# Shaping a nanobody against a SixA family phosphatase

The binder covers a patch of the target made of an exposed helix, the loop that follows it, the end of another helix and a turn between strands. Small alanines lie in the middle, with charged side chains around them. The target is a SixA phosphatase family protein from Thermoproteaceae.

Target sequence: MAEVLHSGKARARQTAEIFSRRLGAPVRKVDGLAPNDDPRIWASRAEALAADVMLVGHLPHLSRLASLLLVGDPQREVVKFRYSGVARLERGEAGWRLAWYVTPDIAP

Starting nanobody: QVQLQESGGGLVQAGGSLRLSCTYSGQSFSNNYMGWFRQAPGKERETVATIGPEDEYAQYADAVKGRFTISRDNAKDTVYLEMNSLKPEDTAVYYCASKDATRLGGYYDNWGQGTQVTVSS

Predicted complex (target, then binder):
Amino acid sequence: MAEVLHSGKARARQTAEIFSRRLGAPVRKVDGLAPNDDPRIWASRAEALAADVMLVGHLPHLSRLASLLLVGDPQREVVKFRYSGVARLERGEAGWRLAWYVTPDIAP
Amino acid sequence: QVQLQESGGGLVQAGGSLRLSCTYSGQSFSNNYMGWFRQAPGKERETVATIGPEDEYAQYADAVKGRFTISRDNAKDTVYLEMNSLKPEDTAVYYCASKDATRLGGYYDNWGQGTQVTVSS
């Protein structure tokens, strides 16, 4: 994991910092991860990536981004995100796949 | 058939600067993500920087942020890496690579031959 990127909002930043410690990866604020940002921004950036990153963002943006990468249509929900859910998407020869989806246990 | 050719490598003193160029031969340069990668002796190849066809966002490795700048000139089918404040640990063979942007998915699968950058103290 090369980086953990977040929207800058308090909940997203705090979550990103937790994952940064677990993964041993630096954390950074980036634009384009706000709840109503255009998902095409991070879809294009994800297509350009050559290393793994974690994006810590918000709904509905994360759902639209996942749909855009997985099926090419941000309006066709294919991953139903729940509280603190983590989805791994993998870019392969034929396109993107959902490798797994988990809800991390966040202690009270 | 895509071919990539790097140039601009060489020997430079620490603190110096170099500008690498990569000329893309083939169709539709503007339909490609472009990247610079490097490999030092005994190490795995690593990402230096990547850039998309339309967005200002570029991804940089932590080790080069603030010192290196990737850019592209779609009129000249060329991608650049401006390297400033060079350090001995930047010594590596630098490769240019491209990835098809006309569809979702795929890998960086077109590669140049590489250009040597050597930074002496």
């Amino acid at each position: 994991m090369a980086e953990v990127l977040h929207s800058g909002k308090a909940r997203a930043r705090q979550t990103a910092e937790i994952f940064s410690r677990r993964l041993g990866a630096p954390v950074r604020k980036v634009d384009g991860l706000a709840p109503n940002d255009d998902p095409r921004i991070w879809a294009s950036r994800a297509e350009a990536l050559a290393a793994d990153v974690m994006l810590v963002g918000h709904l509905p943006h994360l759902s639209r981004l996942a749909s855009l990468l997985l099926v090419g249509d941000p309006q066709r929900e294919v991953v139903k995100f729940r509280y603190s859910g983590v989805a791994r998407l993998e870019r392969g020869e034929a396109g993107w796949r959902l490798a797994w989806y988990v809800t991390p246990d966040i202690a009270p | 058939q895509v071919q990539l050719q790097e140039s601009g490598g060489g020997l430079v003193q620490a603190g110096g600067s170099l500008r690498l160029s990569c000329t893309y031969s083939g169709q539709s340069f503007s339909n490609n993500y472009m990247g610079w990668f490097r490999q030092a002796p005994g190490k795995e190849r690593e990402t230096v920087a990547t850039i998309g066809p339309e967005d200002e966002y570029a991804q940089y490795a932590d080790a080069v942020k603030g010192r290196f700048t990737i850019s592209r000139d779609n009129a000249k089918d060329t991608v650049y890496l401006e390297m400033n404040s060079l350090k001995p640990e930047d010594t590596a063979v630098y490769y240019c690579a491209s990835k098809d942007a006309t569809r979702l998915g795929g890998y960086y699968d077109n590669w140049g031959q590489g250009t040597q950058v050597t930074v002496s103290s």

Numbering runs sequentially along each chain, without an antibody scheme. All structures and outcomes here are computed, not measured, so real binding may differ.

At the start, the nanobody's CDR1 and CDR2 loops meet the target helix around Arg45, Glu47 and Ala48, and its framework rests on target Ala50. CDR3 reaches from that helix to target Leu69 and the turn at Arg91 to Glu93. Every change below is made in the binder.

## Round 1: Leu104His

Leu104His is worth a look, because it is predicted to impair binding greatly relative to the starting design. In CDR3, Leu104 lies against target Glu47 and Leu69. With histidine, no reliable complex emerges, perhaps because a rigid, polar ring fits poorly there.

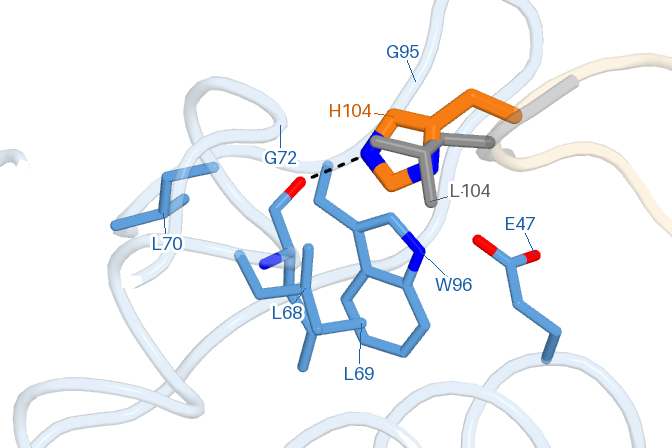
Leu104His near target Glu47, Leu69 and Trp96, with the old side chain in gray, the new one in orange and target residues in blue. Throughout, dashed lines are the polar contacts of just the one model drawn; the discussion ignores those that don't recur across predictions.

## Round 2: Arg103Gln and Gly106Asp

The Arg103Gln, Gly106Asp variant is expected to bind far worse. In CDR3, Arg103 forms a salt bridge and a hydrogen bond with target Glu93, while the Gly106 backbone bonds to target Arg91 and Gly92. The variant cannot be placed with confidence. Making the loop more negative near Glu93 may hurt, as may crowding the glycine's position.

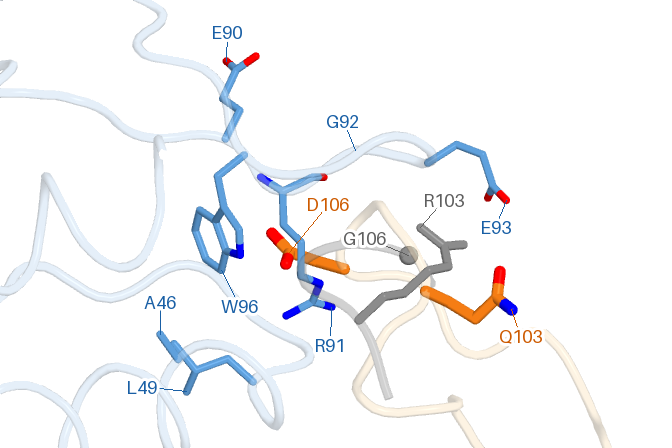
Arg103Gln and Gly106Asp overlaid on the earlier pose, near target Arg91, Gly92 and Glu93.

## Round 3: Glu54Tyr and Leu104Arg

With Glu54Tyr and Leu104Arg, the modelled complex seems more tightly bound. In CDR2, Glu54 has no lasting contact, whereas Tyr54 rests on target Ile41 and Ser44. Arg104 gives up leucine's contact with target Glu47, lies along Leu69, Val71 and Gly72, and hydrogen-bonds to the backbone of Leu69 and Leu70. Carbonyls exposed at a helix end are natural partners for arginine. Although binder Arg103 loses its bond to the target Glu93 backbone, both changes carry forward.

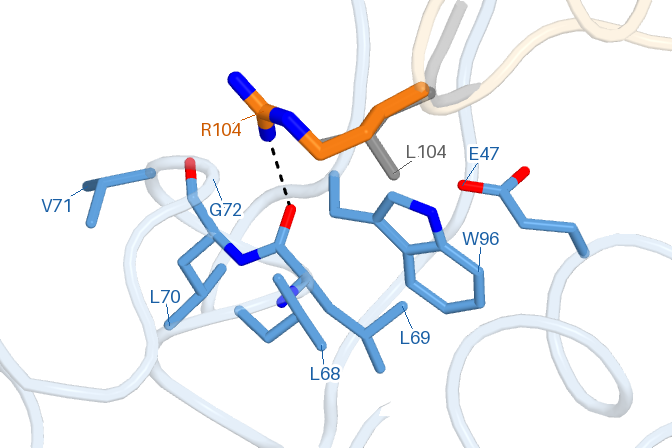
Leu104Arg beside target Leu69, Leu70, Val71 and Gly72.

## Round 4: Asp55Asn and Tyr57Thr

Predicted affinity after Asp55Asn and Tyr57Thr falls far below that of the best design so far. In CDR2, Asp55 pairs with target Arg45, and Tyr57 covers target Trp42 and Arg45 while hydrogen-bonding to Arg28. The variant has no dependable docking, plausibly because it removes both the charge and the ring that hold Arg45.

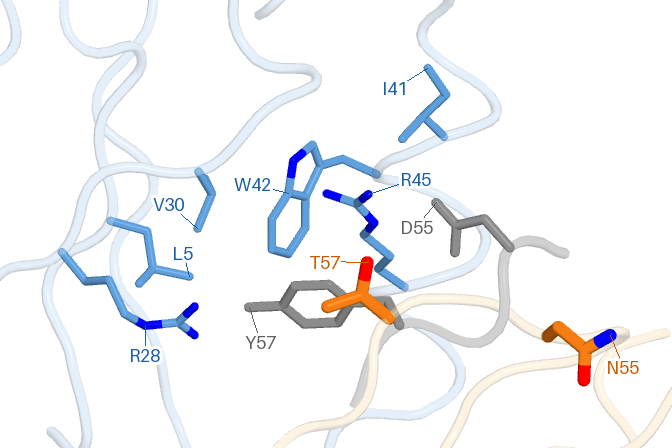
Asp55Asn and Tyr57Thr overlaid on the earlier pose, near target Arg28, Trp42 and Arg45.

## Round 5: Arg104Leu

Arg104Leu deserves attention, because it sharply weakens predicted binding. Leucine retains contact with target Leu69, but its side chain cannot make arginine's hydrogen bonds. Binder Tyr54 also slips off target Ile41. This reversal isolates position 104 and supports a substantial role for arginine in the gain of round 3.

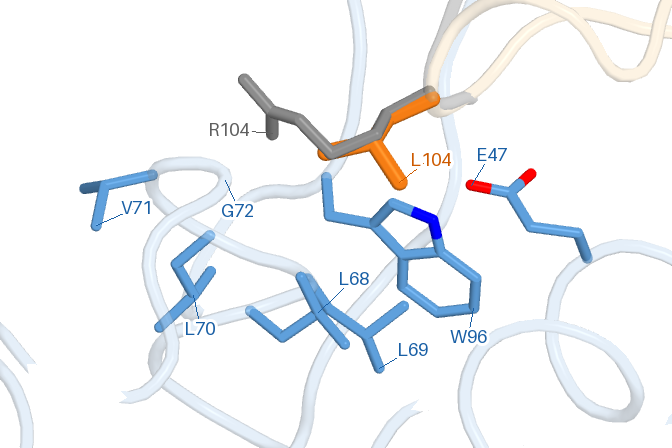
Arg104Leu beside target Leu69, Leu70 and Val71.

## Round 6: Tyr107Trp and Tyr108Leu

Here is how the Tyr107Trp, Tyr108Leu variant fares: it is predicted to bind much worse. In CDR3, Tyr107 lies over target Gly92 and Glu93, while Tyr108 covers target Ala48 and Ala50 and bonds to the Ala48 backbone. The new complex is too uncertain to read. Tryptophan's bulk or the loss of either hydroxyl could be responsible.

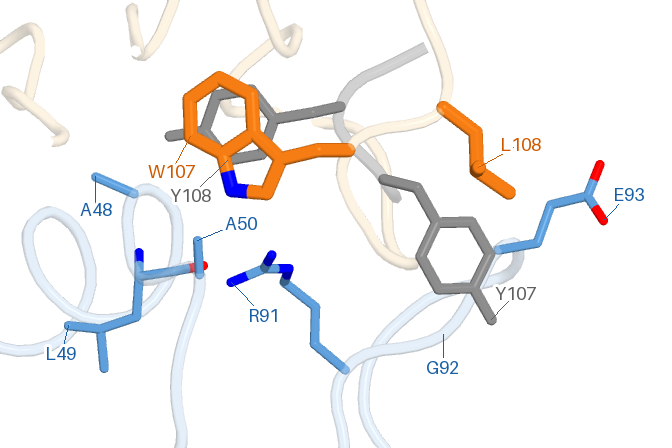
Tyr107Trp and Tyr108Leu overlaid on the earlier pose, near target Ala48, Ala50 and Glu93.

## Round 7: Arg104Tyr

With Arg104Tyr, the computed complex seems far more loosely bound. Arginine bonds to the target backbone at Leu69 and Leu70, whereas tyrosine yields no trustworthy arrangement. A stiff ring probably cannot bring its hydroxyl to where the flexible arginine reaches.

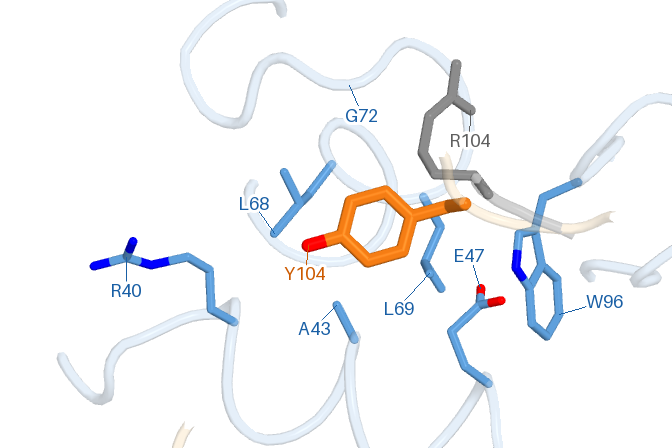
Arg104Tyr with target Glu47, Leu69 and Trp96.

## Round 8: Pro53Ser

Predicted affinity after Pro53Ser is improved. In CDR2, Pro53 only grazes target Ser44, and serine makes no stable contact. Binder Lys99 also stops packing against target Glu47, so the contacts do not explain the gain. Removing proline's backbone restraint may let the loop relax. Ser53 joins the best design so far.

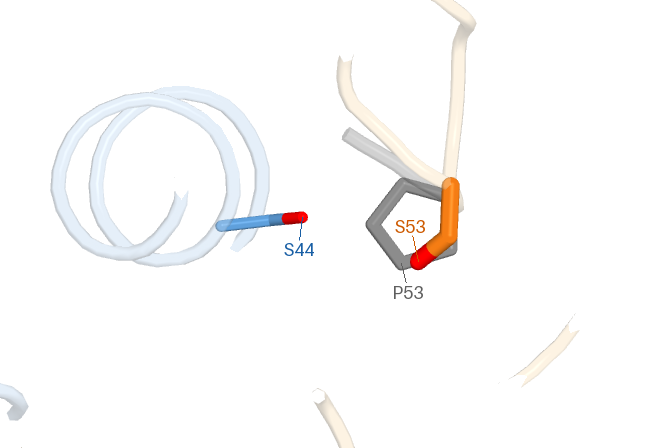
Pro53Ser near target Ser44.

## Round 9: Asp55Trp and Tyr108Met

Asp55Trp with Tyr108Met is worth examining, because the pair is expected to impair binding severely. Tryptophan cannot reproduce the salt bridge from Asp55 to target Arg45, and methionine has no hydroxyl for the target Ala48 backbone. Either loss could matter, and the prediction settles on no clear binding mode.

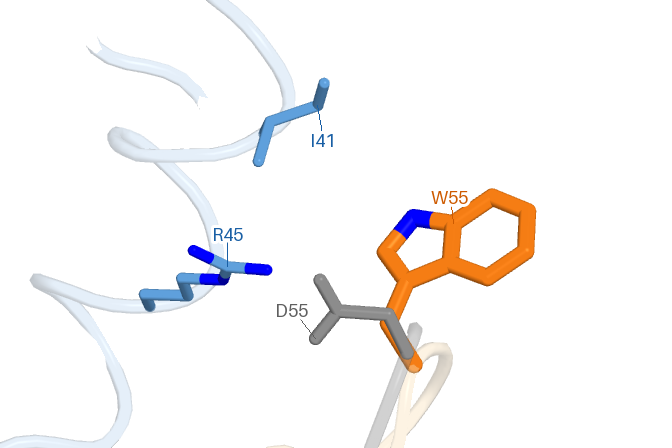
Asp55Trp overlaid on the earlier pose, near target Ile41 and Arg45.

## Round 10: Gly105Thr and Tyr108Thr

For the Gly105Thr, Tyr108Thr variant, the prediction is much weaker binding. The backbone of Gly105 in CDR3 bonds to target Glu47, next to where Tyr108 covers target Ala48. The variant's placement is uncertain, but threonine may be too bulky at 105, too short at 108, or both.

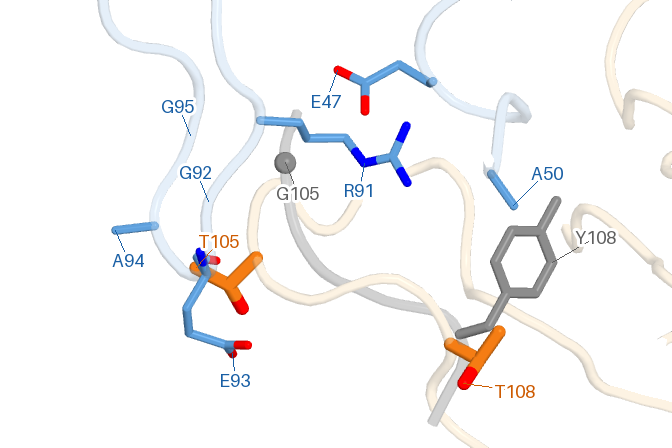
Gly105Thr and Tyr108Thr overlaid on the earlier pose, near target Glu47, Ala50 and Arg91.

## Round 11: Asn32Tyr and Arg104Leu

With Asn32Tyr and Arg104Leu, the modelled complex seems more loosely bound. Position 32 in CDR1 has no persistent target contact as either residue. Leu104 sits against target Glu47 and Leu69 without arginine's backbone bonds, and binder Gln59 loses a hydrogen bond to target Glu3. Round 5 makes leucine the likelier cause.

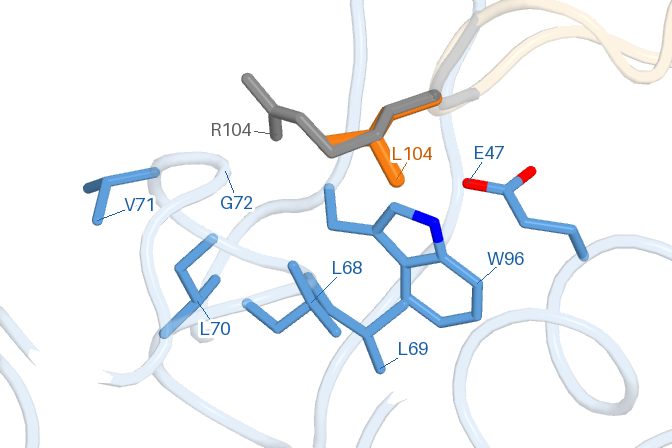
Arg104Leu with target Glu47, Leu69 and Leu70.

## Round 12: Arg103Lys

Computed affinity after Arg103Lys is about the same. Arg103 at this stage bonds to the backbone of target Glu93, while lysine merely brushes target Glu47. That bond therefore appears dispensable, at least when the positive charge remains. The best design so far keeps arginine.

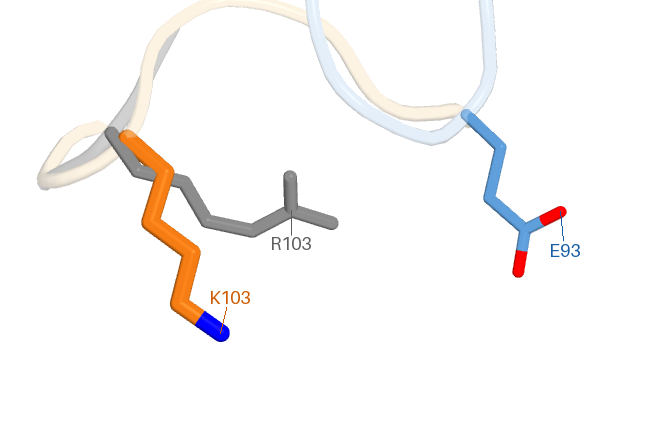
Arg103Lys near target Glu93.

## Round 13: Gly106Ser and Tyr108Asn

Gly106Ser with Tyr108Asn merits a look, because predicted binding drops steeply. Gly106 holds its backbone against target Arg91 and Gly92, and Tyr108 spans target Ala48 and Ala50. No convincing complex is found for the variant. Serine may disturb a turn that suits glycine, and asparagine offers little surface for covering alanines.

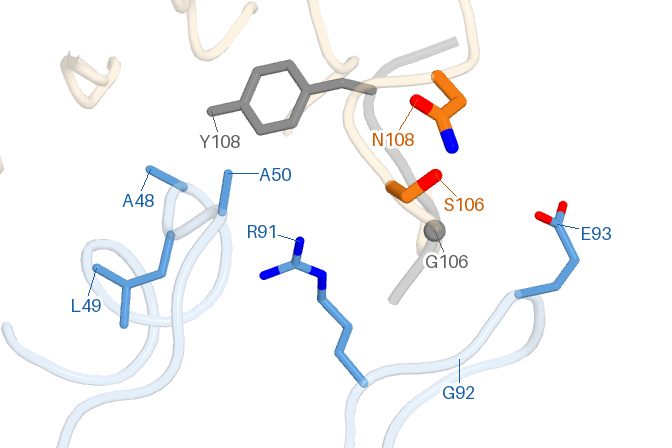
Gly106Ser and Tyr108Asn overlaid on the earlier pose, near target Ala48, Arg91 and Gly92.

## Round 14: Tyr33Ile and Arg104Leu

Here is how the Tyr33Ile, Arg104Leu variant fares: it is expected to bind worse. In CDR1, isoleucine preserves tyrosine's contact with target Glu47 and Ala48, but Leu104 again lacks the bonds to the helix end. Binder Tyr54 gains target Asp38 and Arg40, while framework Phe37 and Thr47 lose contacts with target Ala50, and Tyr57 loses its bond to target Arg28. The gains apparently do not compensate.

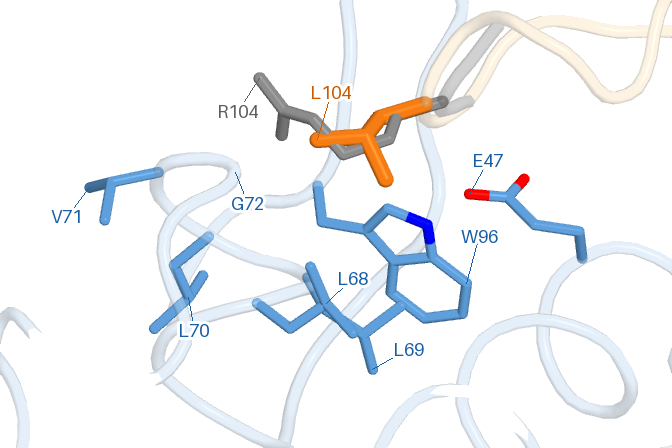
Arg104Leu next to target Leu69, Val71 and Gly72.

## Round 15: Arg104Trp and Gly105Leu

With Arg104Trp and Gly105Leu, the predicted complex seems much looser. Arg104 and Gly105 tie CDR3 to the target's helix end and Glu47, and their replacements leave the binding geometry unresolved. This fits the earlier results with rings at 104, although leucine at 105 could also crowd the interface.

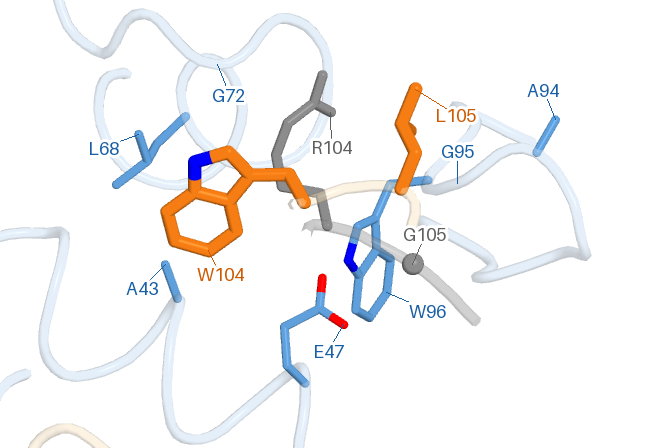
Arg104Trp and Gly105Leu with target Glu47, Gly72 and Trp96.

## Round 16: Tyr33Asp and Gly52Ala

Modelled affinity after Tyr33Asp and Gly52Ala is improved. Asp33 keeps tyrosine's contact with target Ala48 but not Glu47. In CDR2, Gly52 just skims target Ala48, and alanine extends that light touch to Ser44 and Arg45.

Nearby, binder Asp55 now packs against target Arg45, and binder Gln59 trades its bond to target Glu3 for bonds to the Ala50 and Ala51 backbone, while Tyr108 leaves target Ala50. CDR2 may be seated more snugly, though neither change can take the credit alone. Both carry forward.

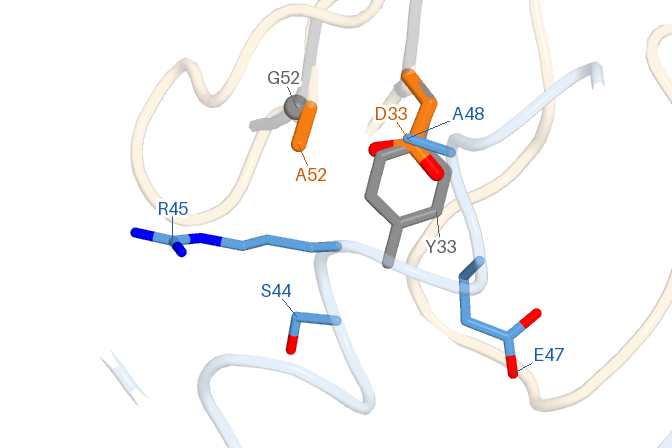
Tyr33Asp and Gly52Ala beside target Ser44, Arg45, Glu47 and Ala48.

## Round 17: Asp33Tyr and Tyr107Gly

Asp33Tyr with Tyr107Gly is instructive, because it greatly impairs predicted binding. Tyr33 touches target Ser44 and Glu47 as well as Ala48. Gly107, however, loses tyrosine's hold on target Gly92 and Glu93, and binder Gln59 lets go of target Ala51. Since earlier designs accommodate Tyr33, the missing ring at 107 is plausibly the larger cost.

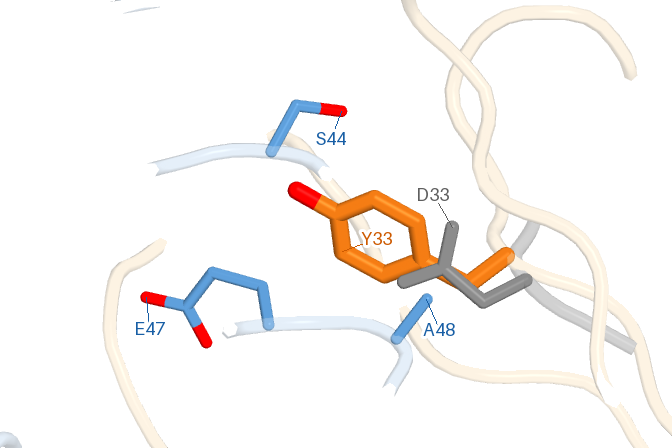
Asp33Tyr beside target Ser44, Glu47 and Ala48.

## Round 18: Gln59Ile and Arg103Tyr

The Gln59Ile, Arg103Tyr variant is computed to bind far worse. In CDR2, Gln59 lies along target Leu49 and Ala51 and bonds to that loop's backbone. Isoleucine lacks the amide and meets target Ile41 instead, suggesting that the binder has shifted. Tyr103 finds no steady replacement for arginine's bond to target Glu93.

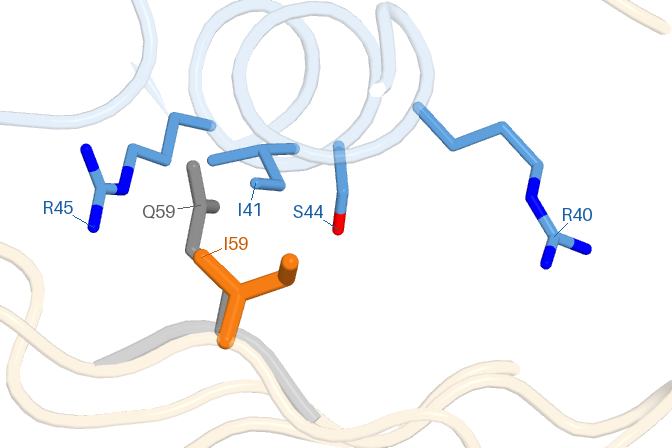
Gln59Ile with the old binder overlaid on the new pose, near target Arg40, Ile41 and Ser44.

## Round 19: Tyr54Leu and Tyr108Asp

With Tyr54Leu and Tyr108Asp, the modelled complex seems far less tightly bound. Leu54 keeps target Ser44 but loses Ile41, and Asp108 no longer holds target Ala48. CDR3 rearranges: Tyr107 takes over the bond to Ala48, and Arg104 gains target Ala94 and Gly95 while losing its bond to Leu69. A short, charged side chain is probably a poor cover for the alanine patch.

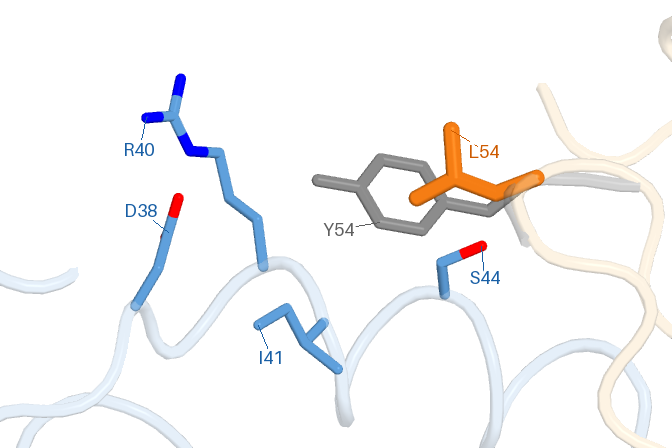
Tyr54Leu near target Asp38, Ile41 and Ser44.

## What this target wants from a binder

The best design overall comes from round 16 and carries Tyr33Asp, Gly52Ala, Pro53Ser, Glu54Tyr and Leu104Arg. It is predicted to bind far better than the starting nanobody, with a confidently modelled interface.

Final sequence: QVQLQESGGGLVQAGGSLRLSCTYSGQSFSNNDMGWFRQAPGKERETVATIASYDEYAQYADAVKGRFTISRDNAKDTVYLEMNSLKPEDTAVYYCASKDATRRGGYYDNWGQGTQVTVSS

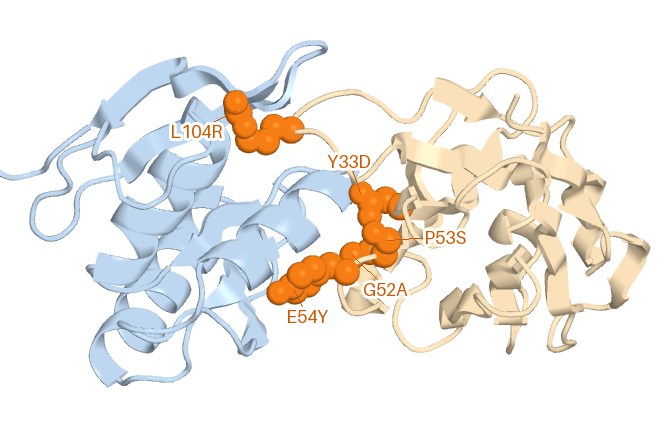
The whole final complex, with the target in pale blue, the binder in pale orange and side chains that differ from the start as orange spheres.

The predictions favor a binder that hydrogen-bonds to the target's exposed backbone. The clearest case is Arg104, which engages the helix end at target Leu69 and Leu70. The rest of CDR3 appears to want glycines at 105 and 106 for close approach, Tyr107 over target Gly92 and Glu93, and Tyr108 on target Ala48, though this evidence comes from paired changes. Position 103 accepts arginine or lysine.

In CDR2, the favored designs have Tyr54 against target Ile41 and Ser44, an acidic Asp55 and aromatic Tyr57 around target Arg45, and the Gln59 amide beside the target Ala50 and Ala51 backbone. Serine is preferred to proline at 53, and Asp33 and Ala52 are favored as a pair. Binder Lys65 and Lys99 form salt bridges with target Glu3 and Glu47, but their importance is untested.

The predictions argue against leucine or rings at 104, and against combinations that add side chains to the CDR3 glycines, replace the interface tyrosines or remove the negative charge facing target Arg45.